Client: An aspartate on a loop of my target, a bacterial helix-turn-helix protein, meets several side chains of my nanobody binder.

Target: MTIPAHRIAFGERLRTLRRELGWSSQEAFAHHVGLDRTYISGLERGSRNPTLDVIVKLAHGLDVKPAELLSTIY

Starting binder: QVQLVESGGGSVQAGGSLRLSCAASGNISSVRAFGWFRQAPGKEREGVAALSLRIDYTYYADSVKGRFTVSLDNAKNTVYLQMNSLKPEDTALYYCAALPETSRGPILSVDFYAYWGQGTQVTVSA

A model of the two together, with the target as the first chain:
């Protein structure tokens, strides 16, 4: 109940984009971006607060602009 | 709709360098990325390096990081692959390929590239 709505929104957006852009495996995607799978899982559940550098790393891994990852946050 | 012509392949000894060129023509505005792929005898074609036009960023397979550099000369519509510190394992037929803007797949995945060059052979001797 303490997870901020923006972390949930970011996590759901990340999961959606990852799957839509051909990264069905969290493990494969984590390796691709140089992060731990458990950290990716935490981001997608909203239990982690990513830094700006992490957001950029994820966006580059997906070949999208960082703005696309943030599009569901108000 | 996009034509790609590779050049620059050849034979070198281990430790040597080569630069591959890929001249692109046609509907280049519809291209999301240019990629370099290779196929060694008896193996499947694999992604080597790519350059995203969408976000101006470069991607490399783990086996070539630090040794290969992909670049683009916009004035000539030519993609380059600078290959340094070559190893016998780099021996393969190298392909230039273009990823359409409509593709939603990973940039180093061969399955999503629609336009392909004829390939240029790179042979690295021990």
């Amino acid at each position: 109940m303490t997870i901020p709505a923006h972390r949930i929104a970011f996590g759901e957006r990340l999961r959606t984009l990852r799957r839509e852009l051909g990264w069905s495996s969290q493990e494969a995607f984590a390796h691709h971006v140089g992060l731990d799978r458990t950290y990716i899982s935490g981001l997608e559940r909203g239990s982690r607060n990513p830094t700006l550098d992490v957001i950029v790393k994820l966006a580059h891994g997906l070949d999208v602009k960082p703005a696309e990852l943030l599009s569901t946050i108000y | 709709q996009v034509q790609l012509v590779e050049s620059g392949g050849g034979s070198v000894q281990a430790g040597g360098s080569l630069r591959l060129s890929c001249a692109a023509s046609g509907n280049i505005s519809s291209v999301r990325a240019f990629g370099w792929f290779r196929q060694a005898p008896g193996k499947e074609r694999e992604g080597v390096a790519a350059l995203s036009l969408r976000i101006d960023y470069t991607y490399y397979a783990d086996s070539v990081k630090g040794r290969f550099t992909v670049s683009l000369d916009n004035a000539k519509n030519t993609v380059y692959l600078q290959m340094n510190s070559l190893k016998p394992e780099d021996t393969a037929l190298y392909y230039c390929a273009a990823l359409p803007e409509t593709s939603r797949g990973p940039i180093l995945s061969v399955d999503f590239y629609a336009y392909w060059g004829q390939g240029t052979q790179v042979t690295v001797s021990a």

Consultant: That is the target's Asp63, contacted by the binder's Arg32, Ser52, Arg54 and Ile55, numbering sequentially along each chain. All structures and outcomes here come from computation, not experiment. Each candidate is compared with the template, the best design so far.

Client: The binder's Arg104, in CDR3, forms a salt bridge with the target's Glu20 and rests against Leu21. Does it attach better after R104T?

Consultant: No, it is predicted to attach less well, and no reliable pose emerges. Threonine probably lacks the reach and charge for those contacts.

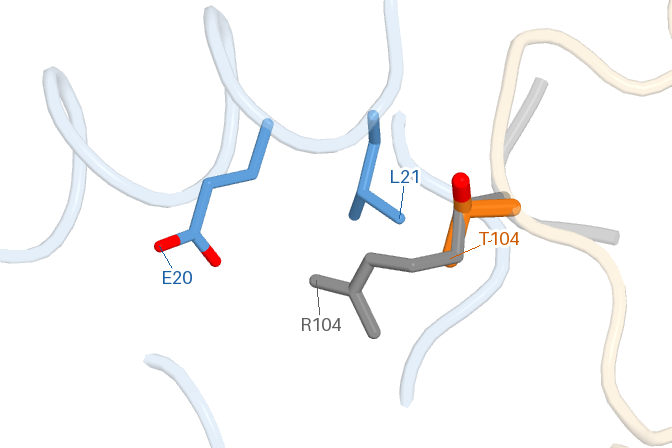
R104T beside the target's Glu20 and Leu21, with the old side chain gray, the new orange and target residues blue. Each close-up shows one of several predicted models, with close polar atoms joined by dashes; the description keeps to bonds found in a majority of the models.

Client: In CDR2, Ser52 hydrogen-bonds to the target's Asp63, while Tyr59 lies against His60 and bonds to its backbone. Does S52I+Y59K strengthen binding?

Consultant: No, predicted binding gets much weaker, with no dependable pose. Isoleucine has no hydroxyl and lysine no ring, so either swap could be responsible.

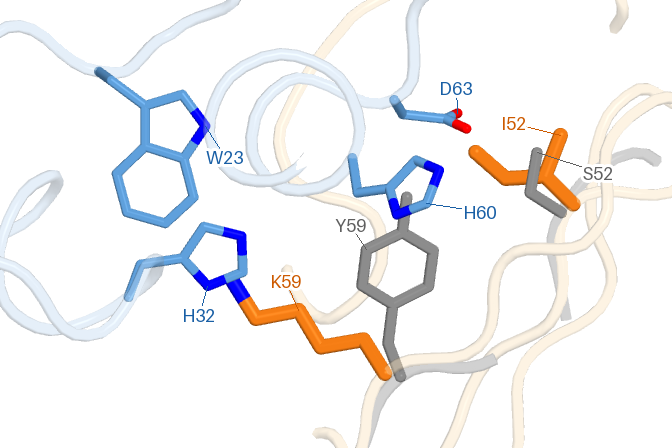
S52I+Y59K laid onto the template's pose, near the target's His32, His60 and Asp63.

Client: Pro106 in CDR3 nestles against the target's Gly22 and Trp23. Would P106Y compromise the hold?

Consultant: Yes, the modelled hold loosens and the placement becomes uncertain. A large aromatic ring may fit poorly against this target loop.

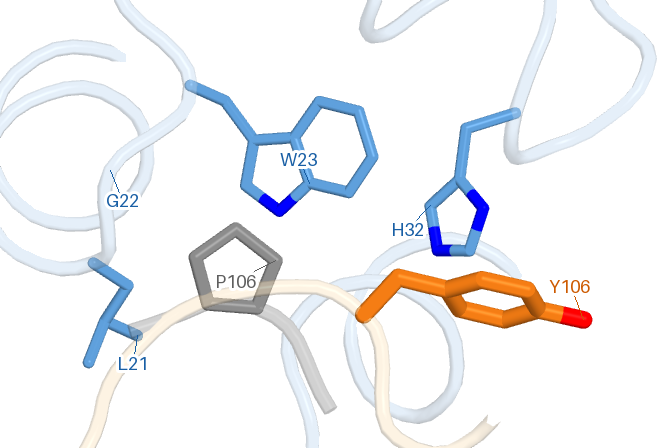
P106Y near the target's Gly22 and Trp23.

Client: Back at Arg104, which touches the target's Glu20 and Leu21, does R104H improve binding?

Consultant: No, predicted binding is worse, without a settled pose. Histidine is shorter and mostly uncharged, so it probably cannot replace the salt bridge.

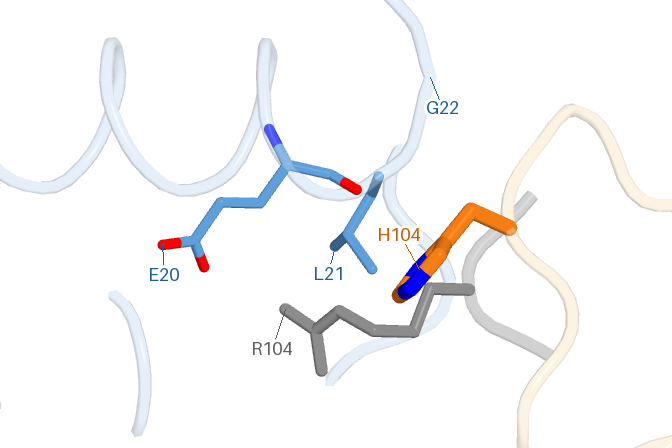
R104H near the target's Glu20, Leu21 and Gly22.

Client: Y59L alone replaces the tyrosine on the target's His60. How does it stack up against the template?

Consultant: Far behind in the predictions, with no trustworthy pose. Leucine keeps some hydrophobic bulk, which suggests that the ring, its hydroxyl or both matter.

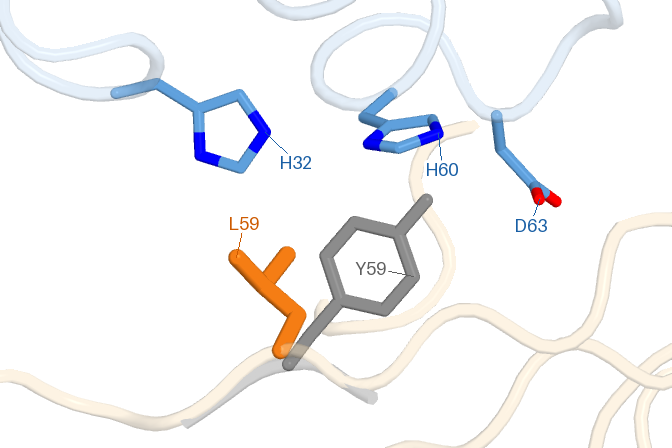
Y59L laid onto the template's pose, near the target's His32, His60 and Asp63.

Client: Tyr57 also leans on the target's His60, alongside Tyr59. Is attachment better after Y57T+Y59W?

Consultant: No, it is expected to be much poorer, and the pose is unresolved. Threonine covers less surface and tryptophan lacks tyrosine's hydroxyl, but their effects cannot be separated.

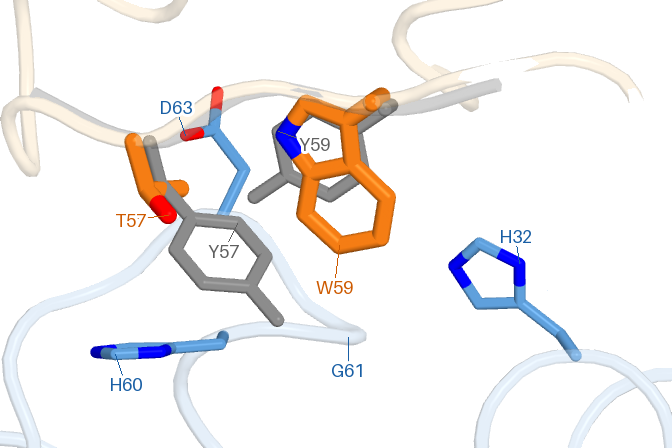
Y57T+Y59W around the target's His32 and His60.

Client: Y57A+L99A trims that same Tyr57 from the target's His60, plus CDR3's Leu99, which has no steady target contact. Does it strengthen binding?

Consultant: No, computed binding weakens sharply, with no clear placement. Losing the ring is a plausible cause, though Leu99 may also support the binder's own loop.

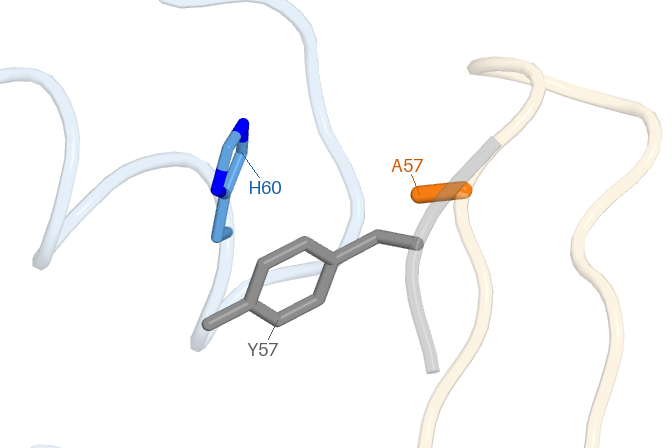
Y57A beside the target's His60.

Client: Arg54 in CDR2 hydrogen-bonds to the backbone of the target's Asp63, and Tyr57 touches His60. Would R54Y+Y57F compromise the hold?

Consultant: Unlikely; the hold is predicted to tighten, and this becomes the template. Tyr54 lies against the target's Val64 and Lys65 and hydrogen-bonds to Glu68, while Phe57 keeps the His60 contact. The binder's Arg32 gains a bond to Asp63's backbone, and its Arg104 switches salt bridges from Glu20 to Glu68. The added packing may explain the gain, but neither swap is tested alone.

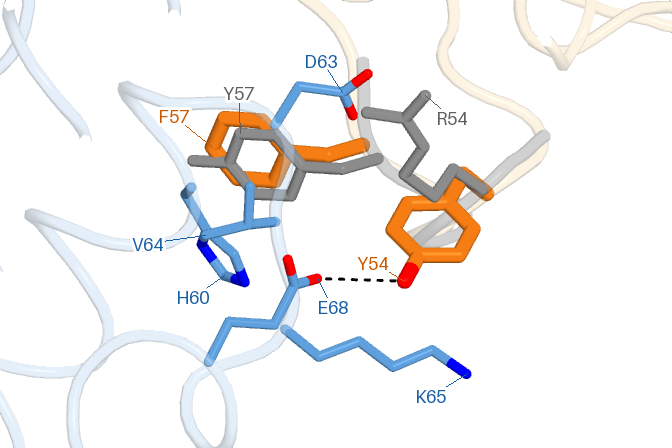
R54Y+Y57F with the target's His60, Val64, Lys65 and Glu68.

Client: Phe112 in CDR3 makes no lasting contact with the target. Does F112L improve binding?

Consultant: Yes, in the predictions, so it joins the template. Leu112 makes no lasting contact either, leaving the gain unexplained by the interface.

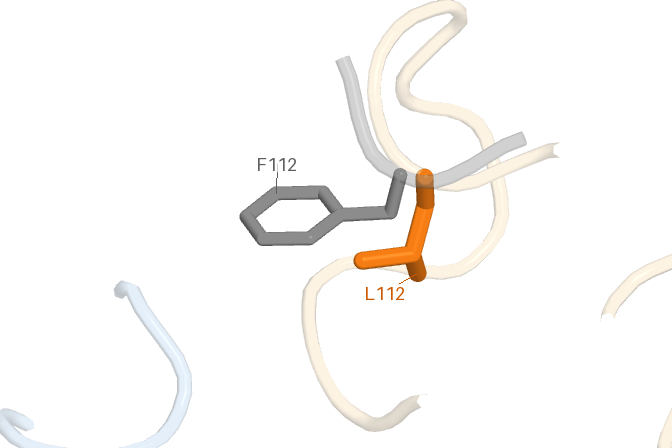
F112L, with no target residue close enough to draw.

Client: Arg32 in CDR1 grips the target's Asp63 by salt bridge and backbone hydrogen bond; Arg104 touches Leu21 and pairs with Glu68. How does R32Y+R104K compare?

Consultant: It is predicted to fall far behind, without a convincing pose. Tyrosine gives up the charge, and lysine offers fewer hydrogen bonds than arginine. Either could matter.

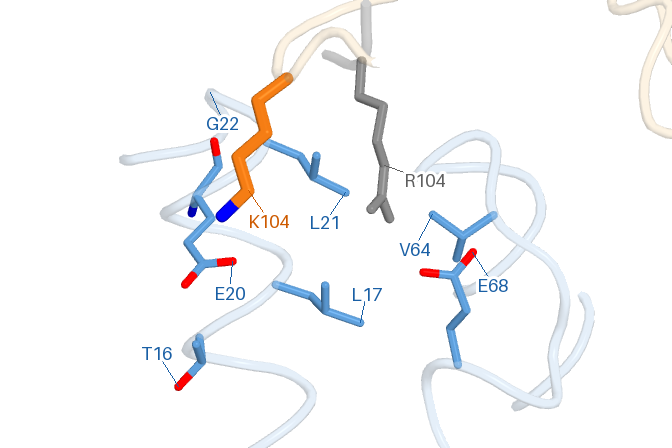
R104K laid onto the template's pose, near the target's Glu20, Leu21 and Glu68.

Client: S52G removes the side chain that hydrogen-bonds to the target's Asp63. Does the binder attach better?

Consultant: No, far less well in the model, and its position is uncertain. This lone swap suggests that the small hydroxyl is important, though glycine may also loosen the loop.

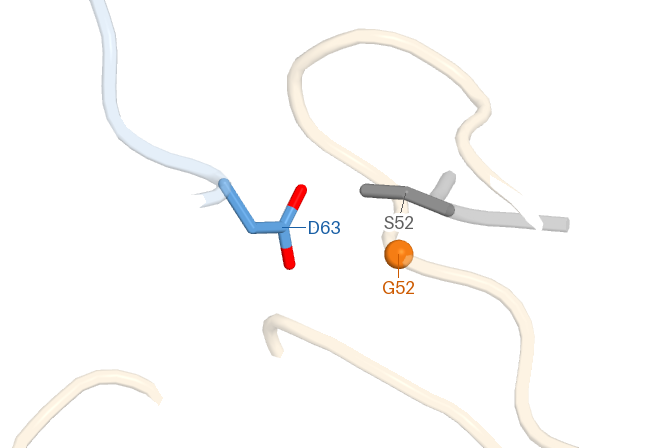
S52G beside the target's Asp63.

Client: Gly105 in CDR3 only grazes the target's Leu21. Does G105M strengthen binding?

Consultant: No, predicted binding gets much weaker. Methionine merely brushes the target's Glu20 and Leu21, which does not explain so large a loss.

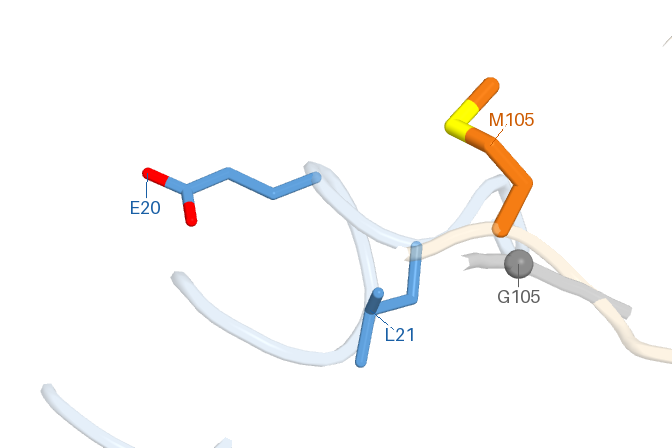
G105M near the target's Glu20 and Leu21.

Client: Ile55 in CDR2 sits against the target's His60, Asp63, Val64 and Lys65, and Phe57 against His60. Would I55S+F57L compromise the hold?

Consultant: Yes, severely in the predictions, leaving no reliable pose. Both swaps shrink the nonpolar surface over this patch, and both may contribute.

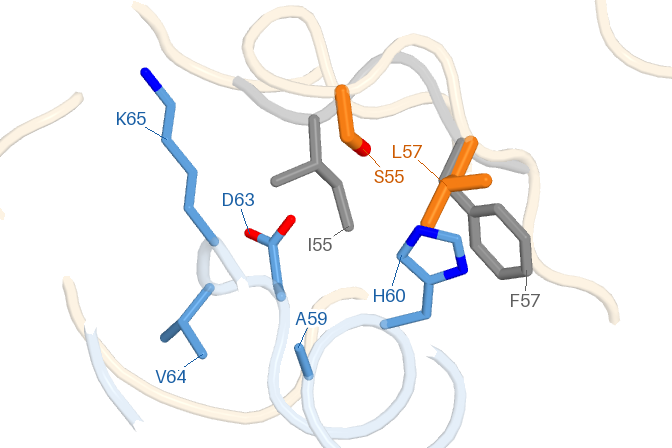
I55S+F57L laid onto the template's pose, near the target's His60, Asp63, Val64 and Lys65.

Client: G105A adds just a methyl where glycine skims the target's Leu21. Does that improve binding?

Consultant: No, computed binding is much worse, although alanine skims Leu21 too. Since even a methyl is costly, the loop may need a backbone shape that favors glycine.

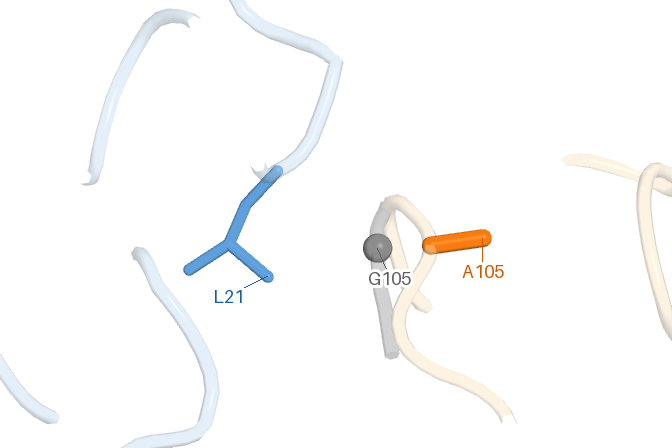
G105A beside the target's Leu21.

Client: How does P106I, replacing the proline on the target's Gly22 and Trp23, stack up?

Consultant: Ahead in the predictions, and it is carried forward. Ile106 keeps both contacts and adds a backbone-to-backbone hydrogen bond with the target's Leu21. Unlike proline, it has a backbone NH to donate. Tyrosine has one too, so isoleucine's more compact shape probably also counts.

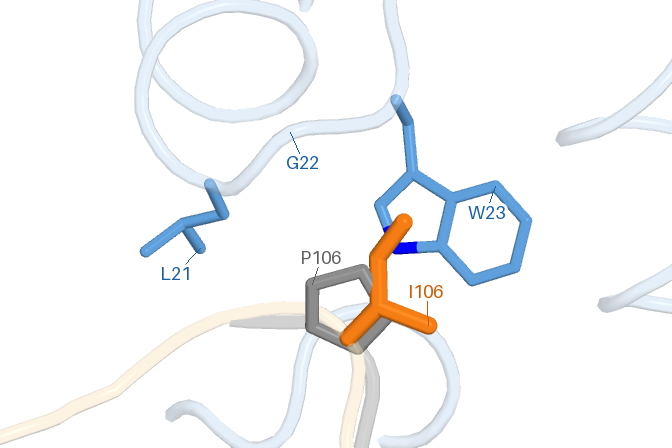
P106I with the target's Leu21, Gly22 and Trp23.

Client: Tyr54 covers the target's Val64 and Lys65 and bonds to Glu68. Tyr59 now rests on the target's His32, still bonding to His60's backbone. Is attachment better after Y54Q+Y59V?

Consultant: No, it is expected to be far poorer, with no settled pose. Two rings and their hydroxyls disappear together, so the loss cannot be assigned to one.

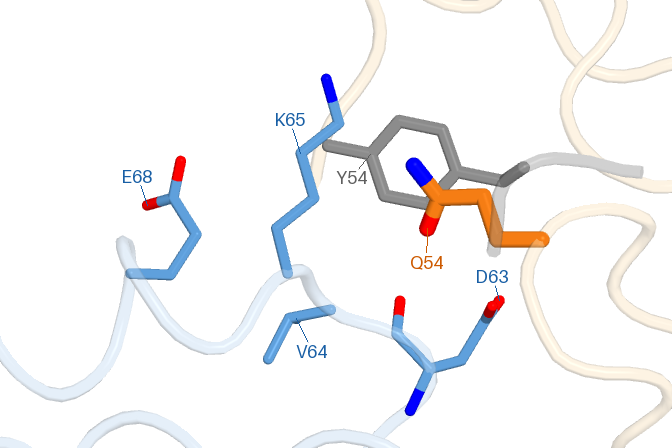
Y54Q near the target's Val64, Lys65 and Glu68.

Client: Does I55A alone, shortening the isoleucine on the target's His60, Asp63, Val64 and Lys65, strengthen binding?

Consultant: No, modelled binding drops steeply and the pose is in doubt. Alanine is still nonpolar, so bulk appears necessary to fill this space.

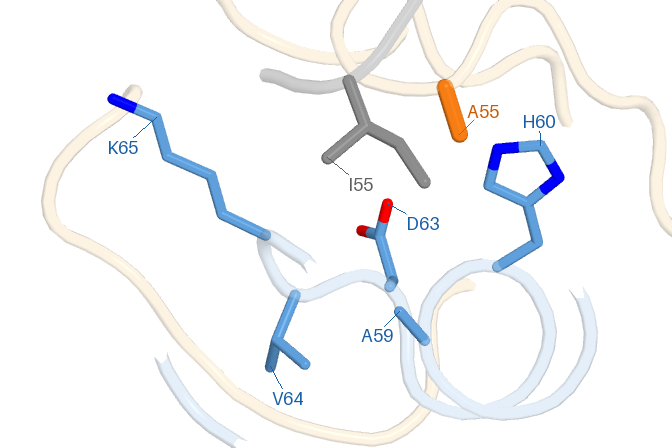
I55A near the target's His60, Asp63, Val64 and Lys65.

Client: Gly105 now lightly touches the target's Leu21 and Leu62. Would G105F compromise the hold?

Consultant: Yes, the predicted hold is far weaker. Phenylalanine only brushes Leu21, and a new hydrogen bond from the binder's Tyr59 to the target's Asp63 does not compensate. Again, the loop may need glycine's backbone freedom.

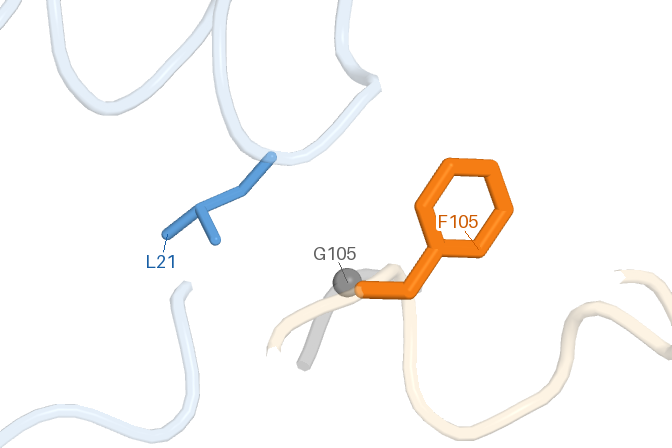
G105F beside the target's Leu21.

Client: Which design is best overall?

Consultant: The one carrying R54Y+Y57F+P106I+F112L. It is predicted to bind far better than the start, with a confidently modelled interface.

Final binder: QVQLVESGGGSVQAGGSLRLSCAASGNISSVRAFGWFRQAPGKEREGVAALSLYIDFTYYADSVKGRFTVSLDNAKNTVYLQMNSLKPEDTALYYCAALPETSRGIILSVDLYAYWGQGTQVTVSA

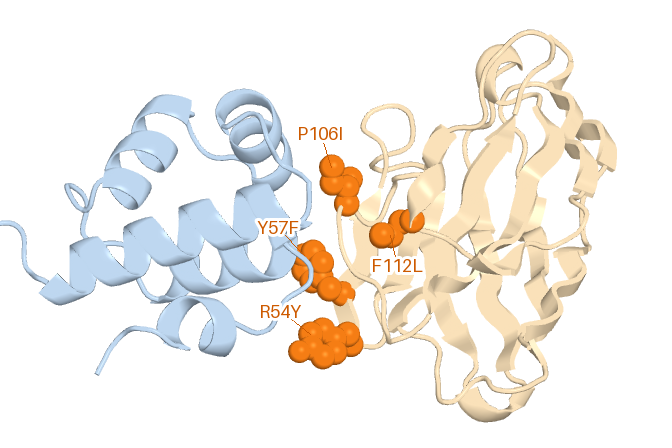
The final complex, target pale blue and binder pale orange, with side chains that differ from the start as orange spheres.

Client: So what does this target want from a binder?

Consultant: The predictions favor surrounding its Asp63 with a positive charge and a small hydroxyl, the binder's Arg32 and Ser52. Along the target's His60 to Lys65, they favor bulky, nonpolar Ile55 flanked by rings: Tyr54 reaching Glu68, Phe57 on His60, and Tyr59 bonding to His60's backbone. Support for Arg32, Tyr54 and Phe57 comes only from paired swaps.

In CDR3, they favor long, charged Arg104 for the target's Leu21 and Glu68, glycine at 105, and branched Ile106 against Gly22 and Trp23, with Leu112 helping for unclear reasons. They disfavor shrinking the CDR2 contacts, replacing Ser52 or Tyr59, shortening Arg104, adding a side chain at 105, or putting tyrosine at 106.